Side-chain replacements in a minibinder against a GntR family regulator

The target was a GntR family transcriptional regulator from Bacillaceae, or possibly one domain of it: MNTQQKPNKQQYAYQVIRSRILDGRYPPGHKLVIDQLARELQTSAIPVREAIRLLEADSLISFKPYSGAIVTPFDEEAYLETLSVLAVLEGFATAESSKSFPREKLDELRAYTKLMEEALDSLDFSLFSNYNKEFHKLTYKYCSNQFLMEQIHSTWERLGTVRKSGMTMKPSRMKRSIAEHYLLIEMIEKREDPEKIESFTRNHKLNTLKAFLEDKSS

The starting design was a 67-residue minibinder: RRRYYRYFFYNYLVRRFKDRLSDSDDDDDDDDRYDIFKKLKKKIKKYFDDDDANILIKALEKILKKR

This is the structural model for those sequences.
């Protein structure tokens, strides 16, 4: 008596639906119709329903009383709040780190920025986001305030949870972000006034927030 | 209006374009790759302002040239 066929069909449905959520085919708020998915994936409703339960456990799908299973809506308010807090925390931490930032690490900052350029050129937005995170982690690595480091880590985790199913930065902001990274590297290299580095770093993050809020027709 | 849905949409279209390029490894498919590029270029120009559109199109041209 062998019923292992069902885990394979469930795993297939899970992987296909998850991939479509993460790559944007199923945007936040998109309704998932089980019978339609079953026909599309050439399987029965049972493994599709089971895959949807797993996606709900991953917080990629939510149930609504009238709509059934939907892709978890994007929490814009939480995104903006979290990004604002991160701007303040990273600004302060980068300024403190700049006071003793090792000159031999400046080329590593340049390397991350170049990798962001390459990621944008290949339209690999996930990789762009990862190198951006690594860039900033290095800029404040030499801040000795451990409590602040814990708060920054926690804020990045929250930001990751909010962005789980989407991209939040437009290409023009990505390009300007790269240019701002090169300017920040120059400020650190020249040992600019920490208050200027703090303001620049804070505004760098706030520029991402402003770009997100911009209307196409503005 | 939900601005981030445009970002989801172009991410999906871009991934589909890159997938179609990796599946097309014969020279017979060059017209298909160019047709996909033209369709994607048209959609990008429809949904994004000039700055964003130009950046995306330039990157797609670079991807199309990689063989």
């Amino acid at each position: 008596m062998n019923t292992q066929q069902k885990p394979n069909k469930q795993q297939y449905a899970y992987q296909v639906i998850r991939s479509r959520i993460l790559d944007g085919r199923y945007p936040p708020g998109h309704k998932l119709v089980i019978d339609q998915l079953a026909r599309e994936l050439q399987t029965s409703a049972i493994p599709v329903r089971e895959a949807i339960r797993l996606l709900e456990a991953d917080s990629l799908i939510s149930f609504k009383p009238y709509s059934g299973a939907i892709v978890t809506p994007f929490d814009e308010e939480a995104y903006l709040e979290t990004l604002s807090v991160l701007a303040v925390l990273e600004g302060f931490a980068t300024a403190e780190s700049s006071k003793s930032f090792p000159r031999e690490k400046l080329d590593e900052l340049r390397a991350y920025t170049k990798l962001m350029e390459e990621a944008l050129d290949s339209l690999d937005f996930s990789l762009f986001s990862n190198y951006n995170k690594e860039f900033h982690k290095l800029t404040y690595k030499y801040c000795s305030n451990q409590f602040l480091m814990e708060q920054i880590h926690s804020t990045w985790e929250r930001l990751g949870t909010v962005r789980k199913s989407g991209m939040t930065m437009k290409p023009s902001r990505m390009k300007r972000s790269i240019a701002e990274h090169y300017l920040l590297i120059e400020m650190i290299e020249k040992r600019e006034d920490p208050e200027k580095i703090e303001s620049f770093t804070r505004n760098h993050k706030l520029n991402t927030l402003k770009a997100f809020l911009e209307d196409k027709s503005s | 209006r939900r601005r981030y849905y445009r970002y989801f949409f172009y991410n999906y279209l871009v991934r589909r374009f890159k997938d179609r390029l990796s599946d097309s490894d014969d020279d017979d498919d060059d017209d298909d790759r160019y047709d996909i590029f033209k369709k994607l270029k048209k959609k990008i120009k429809k949904y994004f302002d000039d700055d964003d559109a130009n950046i995306l199109i330039k990157a797609l041209e670079k991807i199309l040239k990689k063989r």

Helix 1 of the binder lay along target residues D23 to P28 and the target loop from M167 to K170. Helix 3 covered target P171 and S172, and both helices met target L123 at a small hydrophobic patch. All structures, and the binding effects estimated from them, were computed rather than measured. Each variant was made from the best design so far, called the template, and compared with it. Residues below belong to the binder unless identified as the target's.

The first variant was Y5H+Y7F, in helix 1. Y5 had rested on target P27 and P28, hydrogen bonding to the latter's backbone, and Y7 on target M167 to K170 and F212. Bearing these replacements, the binder was predicted to bind with about the same strength, and the template was kept. H5 made no stable contact, while F7 lay against target M167 and P171. Neither tyrosine hydroxyl appeared essential.

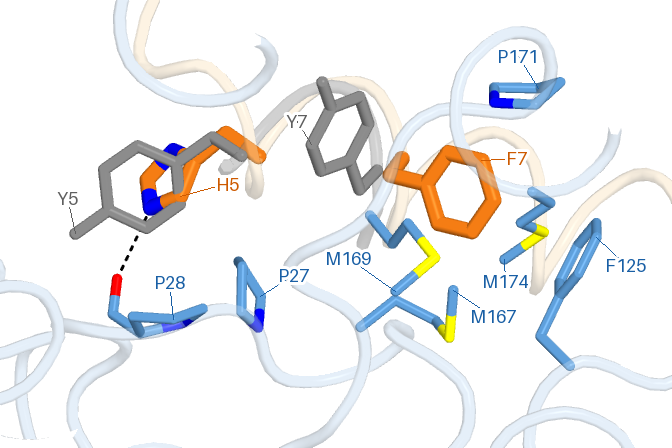
Y5H+Y7F with target P27, P28, M167 and P171, showing old side chains in gray, new ones in orange and target residues in blue. Here and below, any dashes link polar atoms that lie close in one sampled model; the text goes by what most predictions agree on, which may be fewer bonds.

R3M+Y4S altered the N-terminal end. R3 had formed a salt bridge with target E76 and a hydrogen bond to the backbone of target F212, and Y4 had touched target P28, F74 and F212. Predicted affinity stayed roughly level, and the template stood. Neither new residue held a contact, and Y5 and Y10 lost hydrogen bonds to the target backbone, suggesting that these interactions contributed little.

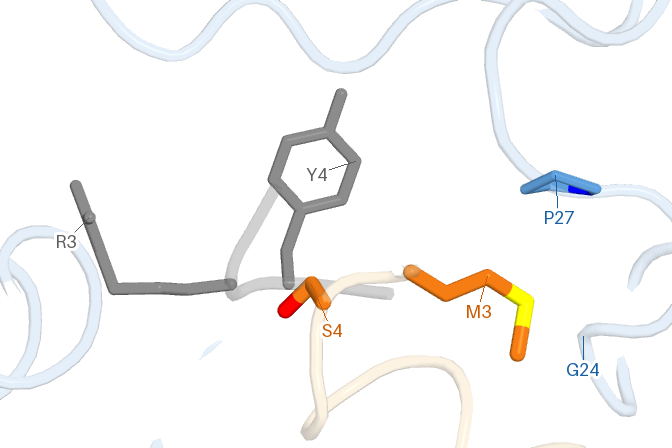
R3M+Y4S near target G24 and P27, with the old binder superposed on the new pose.

R3N+I63V changed the same arginine together with I63, which sat in helix 3 against target S122 and L123. This variant was modelled as far looser than the template and could not be placed reliably. Since methionine had been tolerated at position 3, the shorter valine may have covered the patch poorly, although an effect of asparagine could not be excluded.

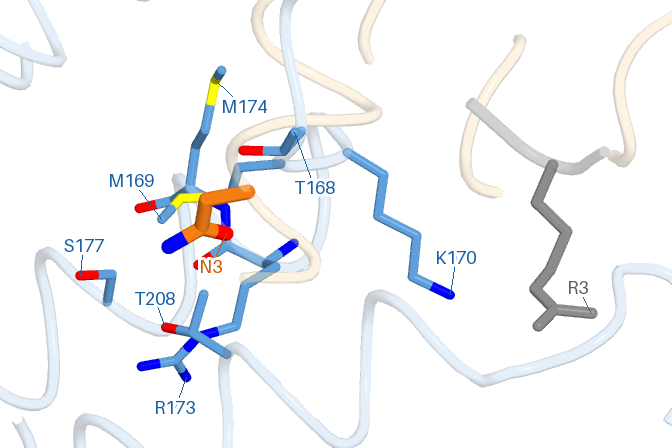
R3N near target T168, M169 and K170, with the variant superposed on the earlier design's pose.

R15F+D52W introduced an aromatic residue into each contacting helix. R15 had touched target D23, while D52 lay against target K170 and P171 and hydrogen bonded to both the backbone and side chain of target S172. Following these replacements, predicted binding was greatly reduced, and no dependable complex emerged. Tryptophan probably could not stand in for a small hydrogen-bond acceptor, though losing R15 may also have mattered.

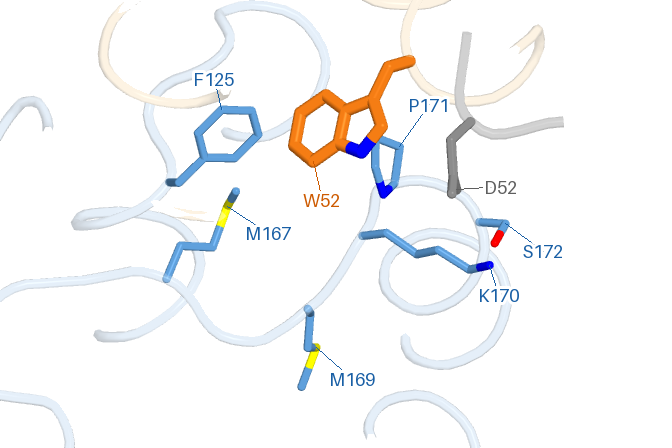
D52W with target K170, P171 and S172.

N11Y+D49P replaced two residues with marginal contacts: N11 in helix 1 grazed target L22 to G24 and F125, and D49 in a loop grazed target K216. The computed effect was neutral, and the pair was not retained. Y11 packed against target F125 and P49 made no lasting contact, while R3 and Y5 lost hydrogen bonds to the target backbone. Gains and losses may have cancelled.

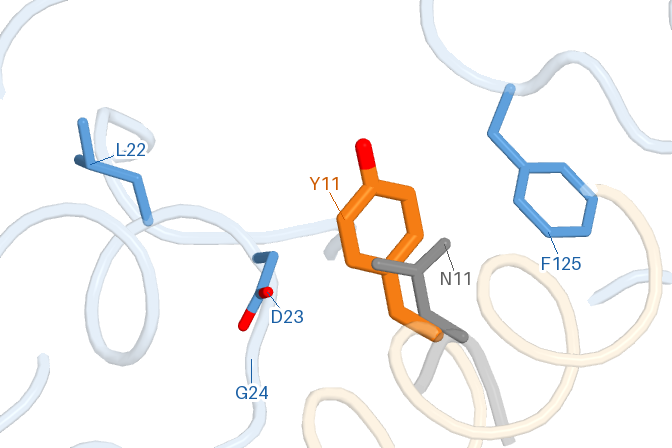
N11Y with target L22, D23, G24 and F125.

F8M+D52L removed a helix 1 ring that lay on target G24, P28, S165 and G166, along with the aspartate bonded to target S172. The resulting binder was predicted to bind much less strongly, and its position was uncertain. A leucine side chain cannot accept hydrogen bonds, and methionine lacks a flat ring face, so either change could have been responsible.

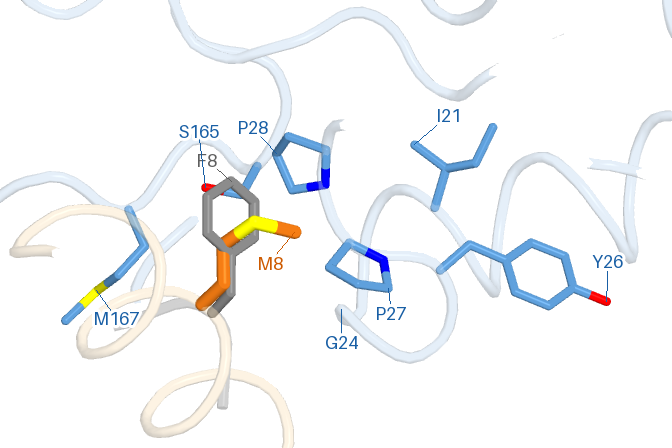
F8M with target G24, P28, S165 and M167.

N11Y+D51E combined the tyrosine at the lightly engaged position 11 with a longer acid in helix 3, where D51 had only brushed target S172. Predicted affinity increased, and this variant became the template. Y11 lay against target F125, M167 and P171 and hydrogen bonded to the backbone of target M169. E51 touched target S172 and formed a salt bridge with target R176, presumably helped by its extra methylene. L56 gained contact with target F125, while R3 lost its salt bridge and hydrogen bond. Because N11Y had been neutral alongside D49P, the gain could not be assigned to tyrosine alone.

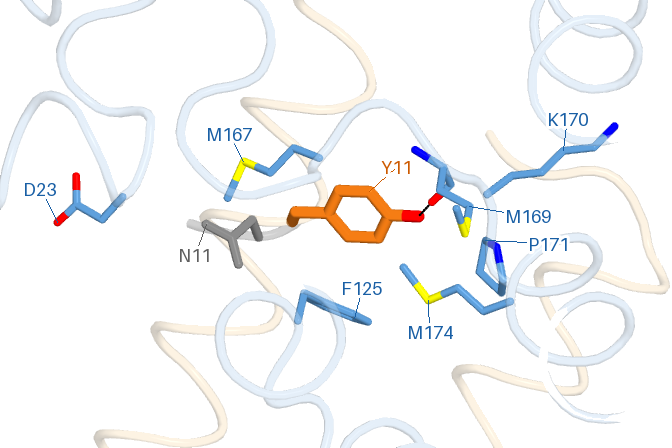
N11Y with target F125, M167, M169 and P171.

Y7K+E51D replaced Y7, which now touched target T168 and hydrogen bonded to target D215, and shortened the acid paired with target R176. The variant was predicted to be far looser than the new template, with no trustworthy pose. Aspartate probably fell short of the arginine, and lysine may have been a poor substitute for a ring at position 7, where phenylalanine had been tolerated.

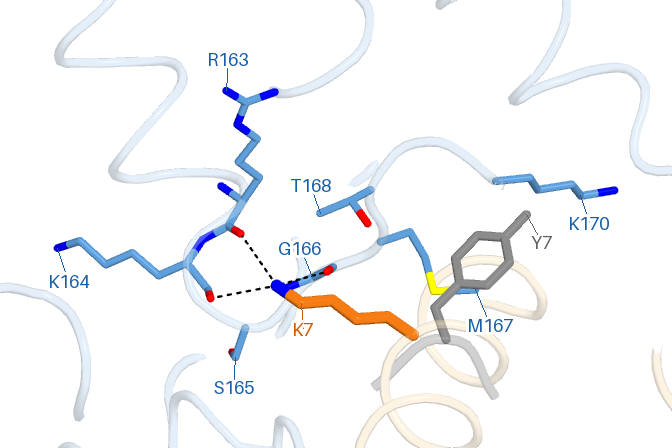
Y7K with target R163, K164, T168 and K170.

In K18H+D52L, the aspartate facing target S172 was changed along with K18 of helix 1, which hydrogen bonded to the backbone of target S122 and formed a salt bridge with target D124. Modelled binding was sharply reduced. No reliable contacts were available to explain this, but leucine would again have removed the hydrogen bonds at position 52.

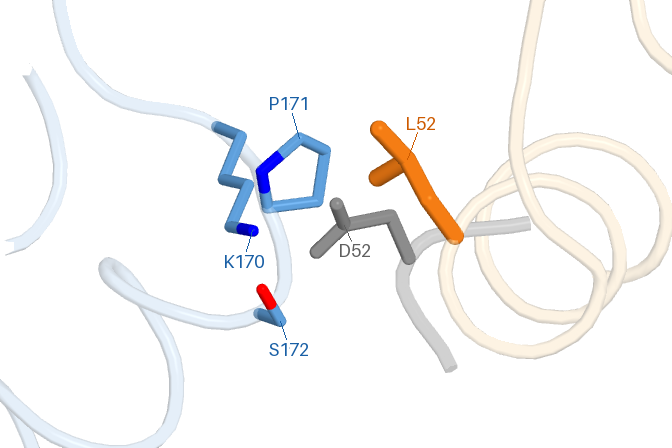
D52L with target K170, P171 and S172.

K18L+I63T made the partner of target S122 and D124 nonpolar, and put a hydroxyl where I63 had met target S122 and L123. The predicted effect was unfavorable. L18 settled against target L123, while T63 only grazed target D121. The new packing apparently failed to offset the loss of lysine's polar bonds and isoleucine's hydrophobic cover.

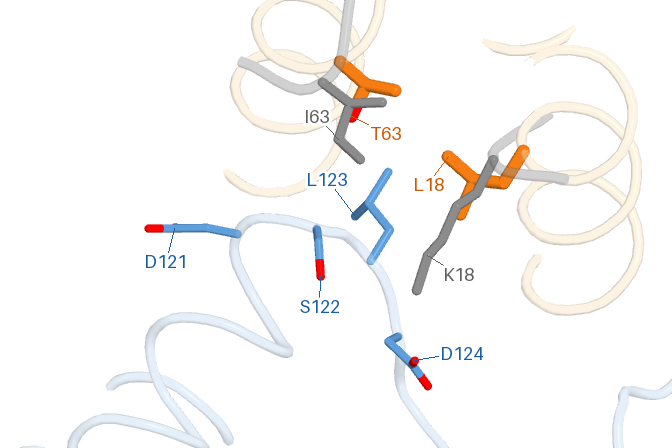
K18L+I63T with target D121, S122, L123 and D124.

Y5F+L56K changed Y5, on target P27 and P28, and L56 of helix 3, on target F125 and P171. With these replacements, the binder was expected to bind far less strongly, and it had no well-defined placement. Since histidine had been tolerated at position 5, the likelier cause was the lysine's charge against a nonpolar surface.

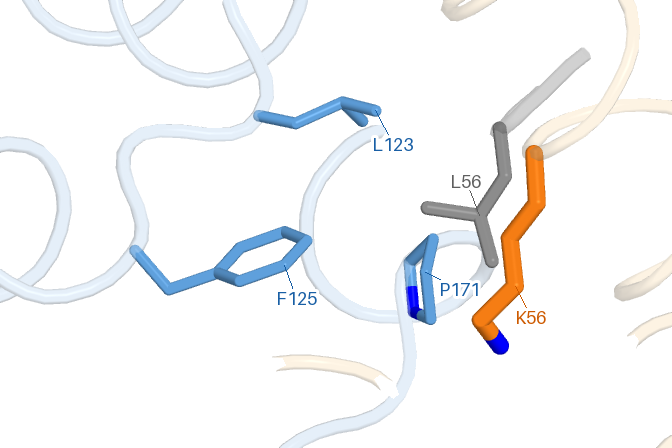
L56K with target L123, F125 and P171.

R15G+I55Q removed the side chain lying on target D23 and placed an amide where I55 had fitted against target L120, P171, S172 and K175. Computed affinity fell steeply, leaving no credible pose. Glycine may have destabilized helix 1, and glutamine may have been too polar for the site of I55. The two effects could not be separated.

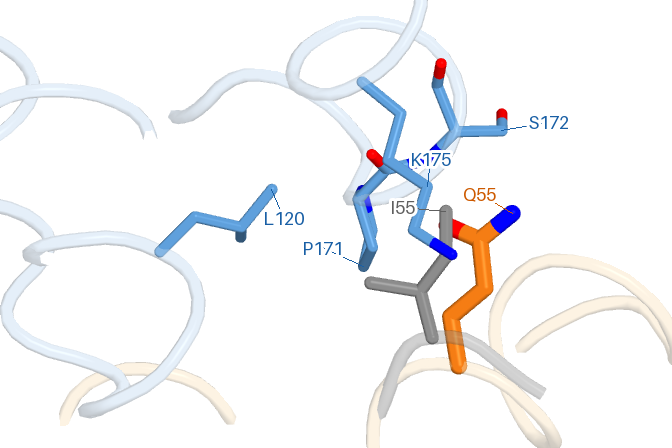
I55Q with target L120, P171, S172 and K175.

K18N+D52Q put neutral amides in place of the lysine bonded to target S122 and D124 and the aspartate bonded to target S172. The variant was predicted to be looser than the template. Both amides kept the hydrogen bonds, but the salt bridge disappeared, as did the contacts of I55 with target L120 and L56 with target F125. Hydrogen bonding thus seemed able to preserve the pose without making up for altered charge and length.

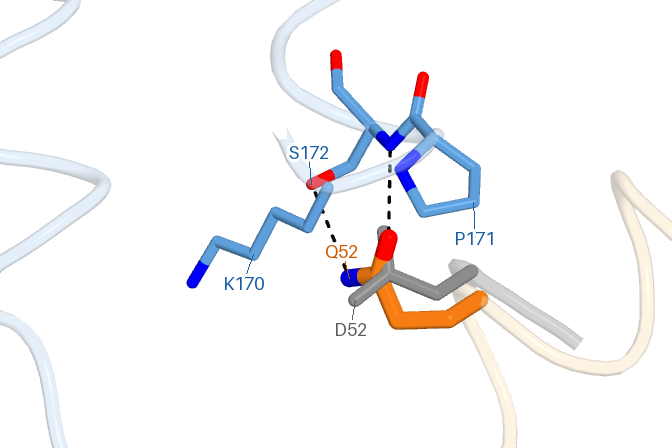
D52Q with target K170, P171 and S172.

Y10I+V14I changed two helix 1 residues: Y10, by then without a stable target contact, and V14, which touched target L123. Following these replacements, predicted binding was enhanced, and the variant became the template. I10 remained unengaged and I14 stayed on target L123. Elsewhere, F8 reached target T168, F48 reached target P171, and K18 hydrogen bonded to the backbone of target L123, while F8, I55 and L56 lost contact with target M167, L120 and F125, respectively. The larger I14 may have filled the patch better, but the contacts did not clearly explain the gain.

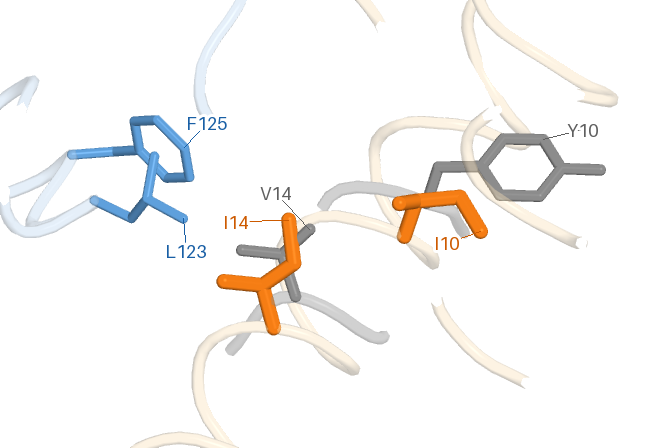
Y10I+V14I with target L123 and F125.

D31E+A59K altered a helix 2 residue with no lasting target contact and a helix 3 alanine lying on target L123. The computed effect was neutral, so the template was kept. E31 remained unengaged, whereas K59 lay along target L120, D121 and L123 and formed a salt bridge with that aspartate. Y7 lost its hydrogen bond to target D215, which may have offset any benefit.

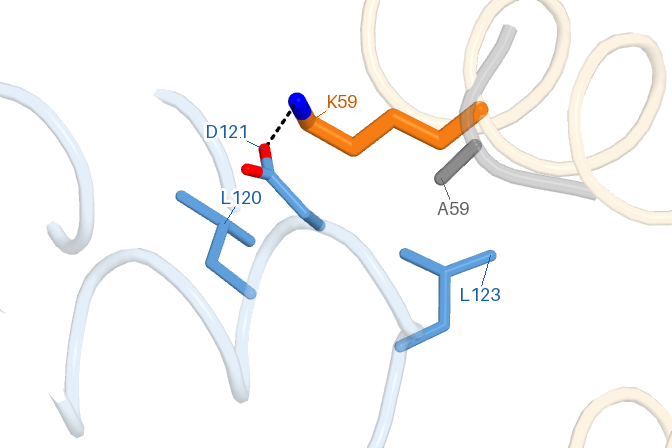
A59K with target L120, D121 and L123.

Y11W+D52F enlarged the tyrosine that touched target F125 and M167 and bonded to the backbone of target M169, and replaced the aspartate at target S172 with a ring. This binder was predicted to bind much less strongly and could not be positioned with confidence. The result matched every other variant with a hydrophobic residue at position 52, so tryptophan's own effect remained unknown.

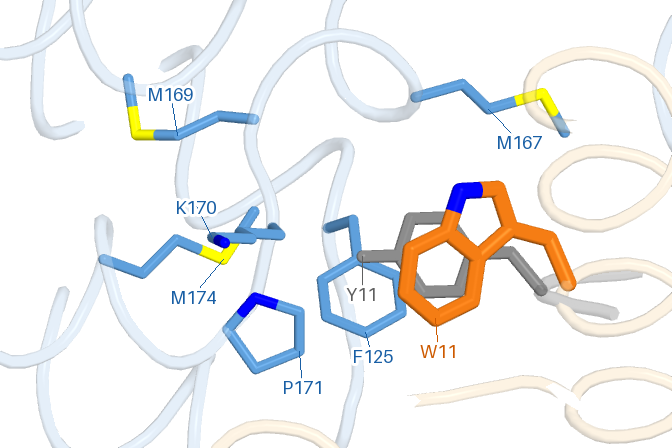
Y11W with target F125, M167 and M169.

The best design carried Y10I+N11Y+V14I+D51E, had a confidently modelled interface, and was predicted to bind far better than the starting design: RRRYYRYFFIYYLIRRFKDRLSDSDDDDDDDDRYDIFKKLKKKIKKYFDDEDANILIKALEKILKKR

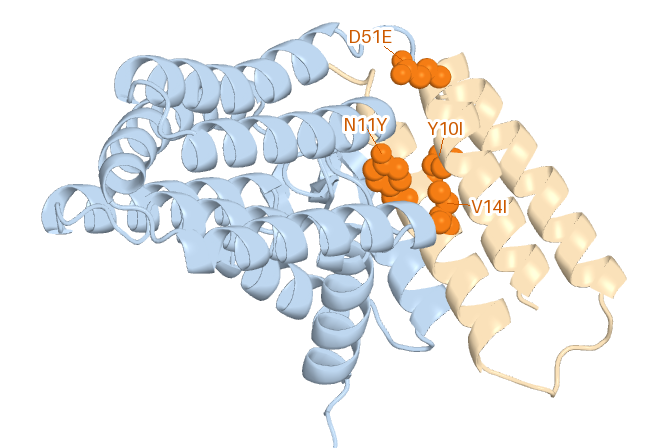
The final complex, with the target in pale blue, the binder in pale orange and the side chains of Y10I+N11Y+V14I+D51E as orange spheres.

Overall, the predictions favored a hydrophobic center bordered by specific polar contacts, although paired replacements left individual contributions uncertain. The center comprised I14, L60 and I63 on target L123, and I55 and L56 on target P171. Around it, the preferred residues were aspartate at 52 for target S172, glutamate at 51 to reach target R176, lysine at 18 for the target backbone at S122 and L123, and tyrosine at 11 to pack on target F125 while bonding to the backbone of target M169. Keeping R15 and the rings at 7 and 8 also appeared prudent, whereas positions 3 to 5, 10, 31, 49 and 59 tolerated some change. The predictions argued most consistently against hydrophobic residues at 52, and more tentatively against replacing K18, shortening I63, or putting polar or charged side chains at 55 and 56.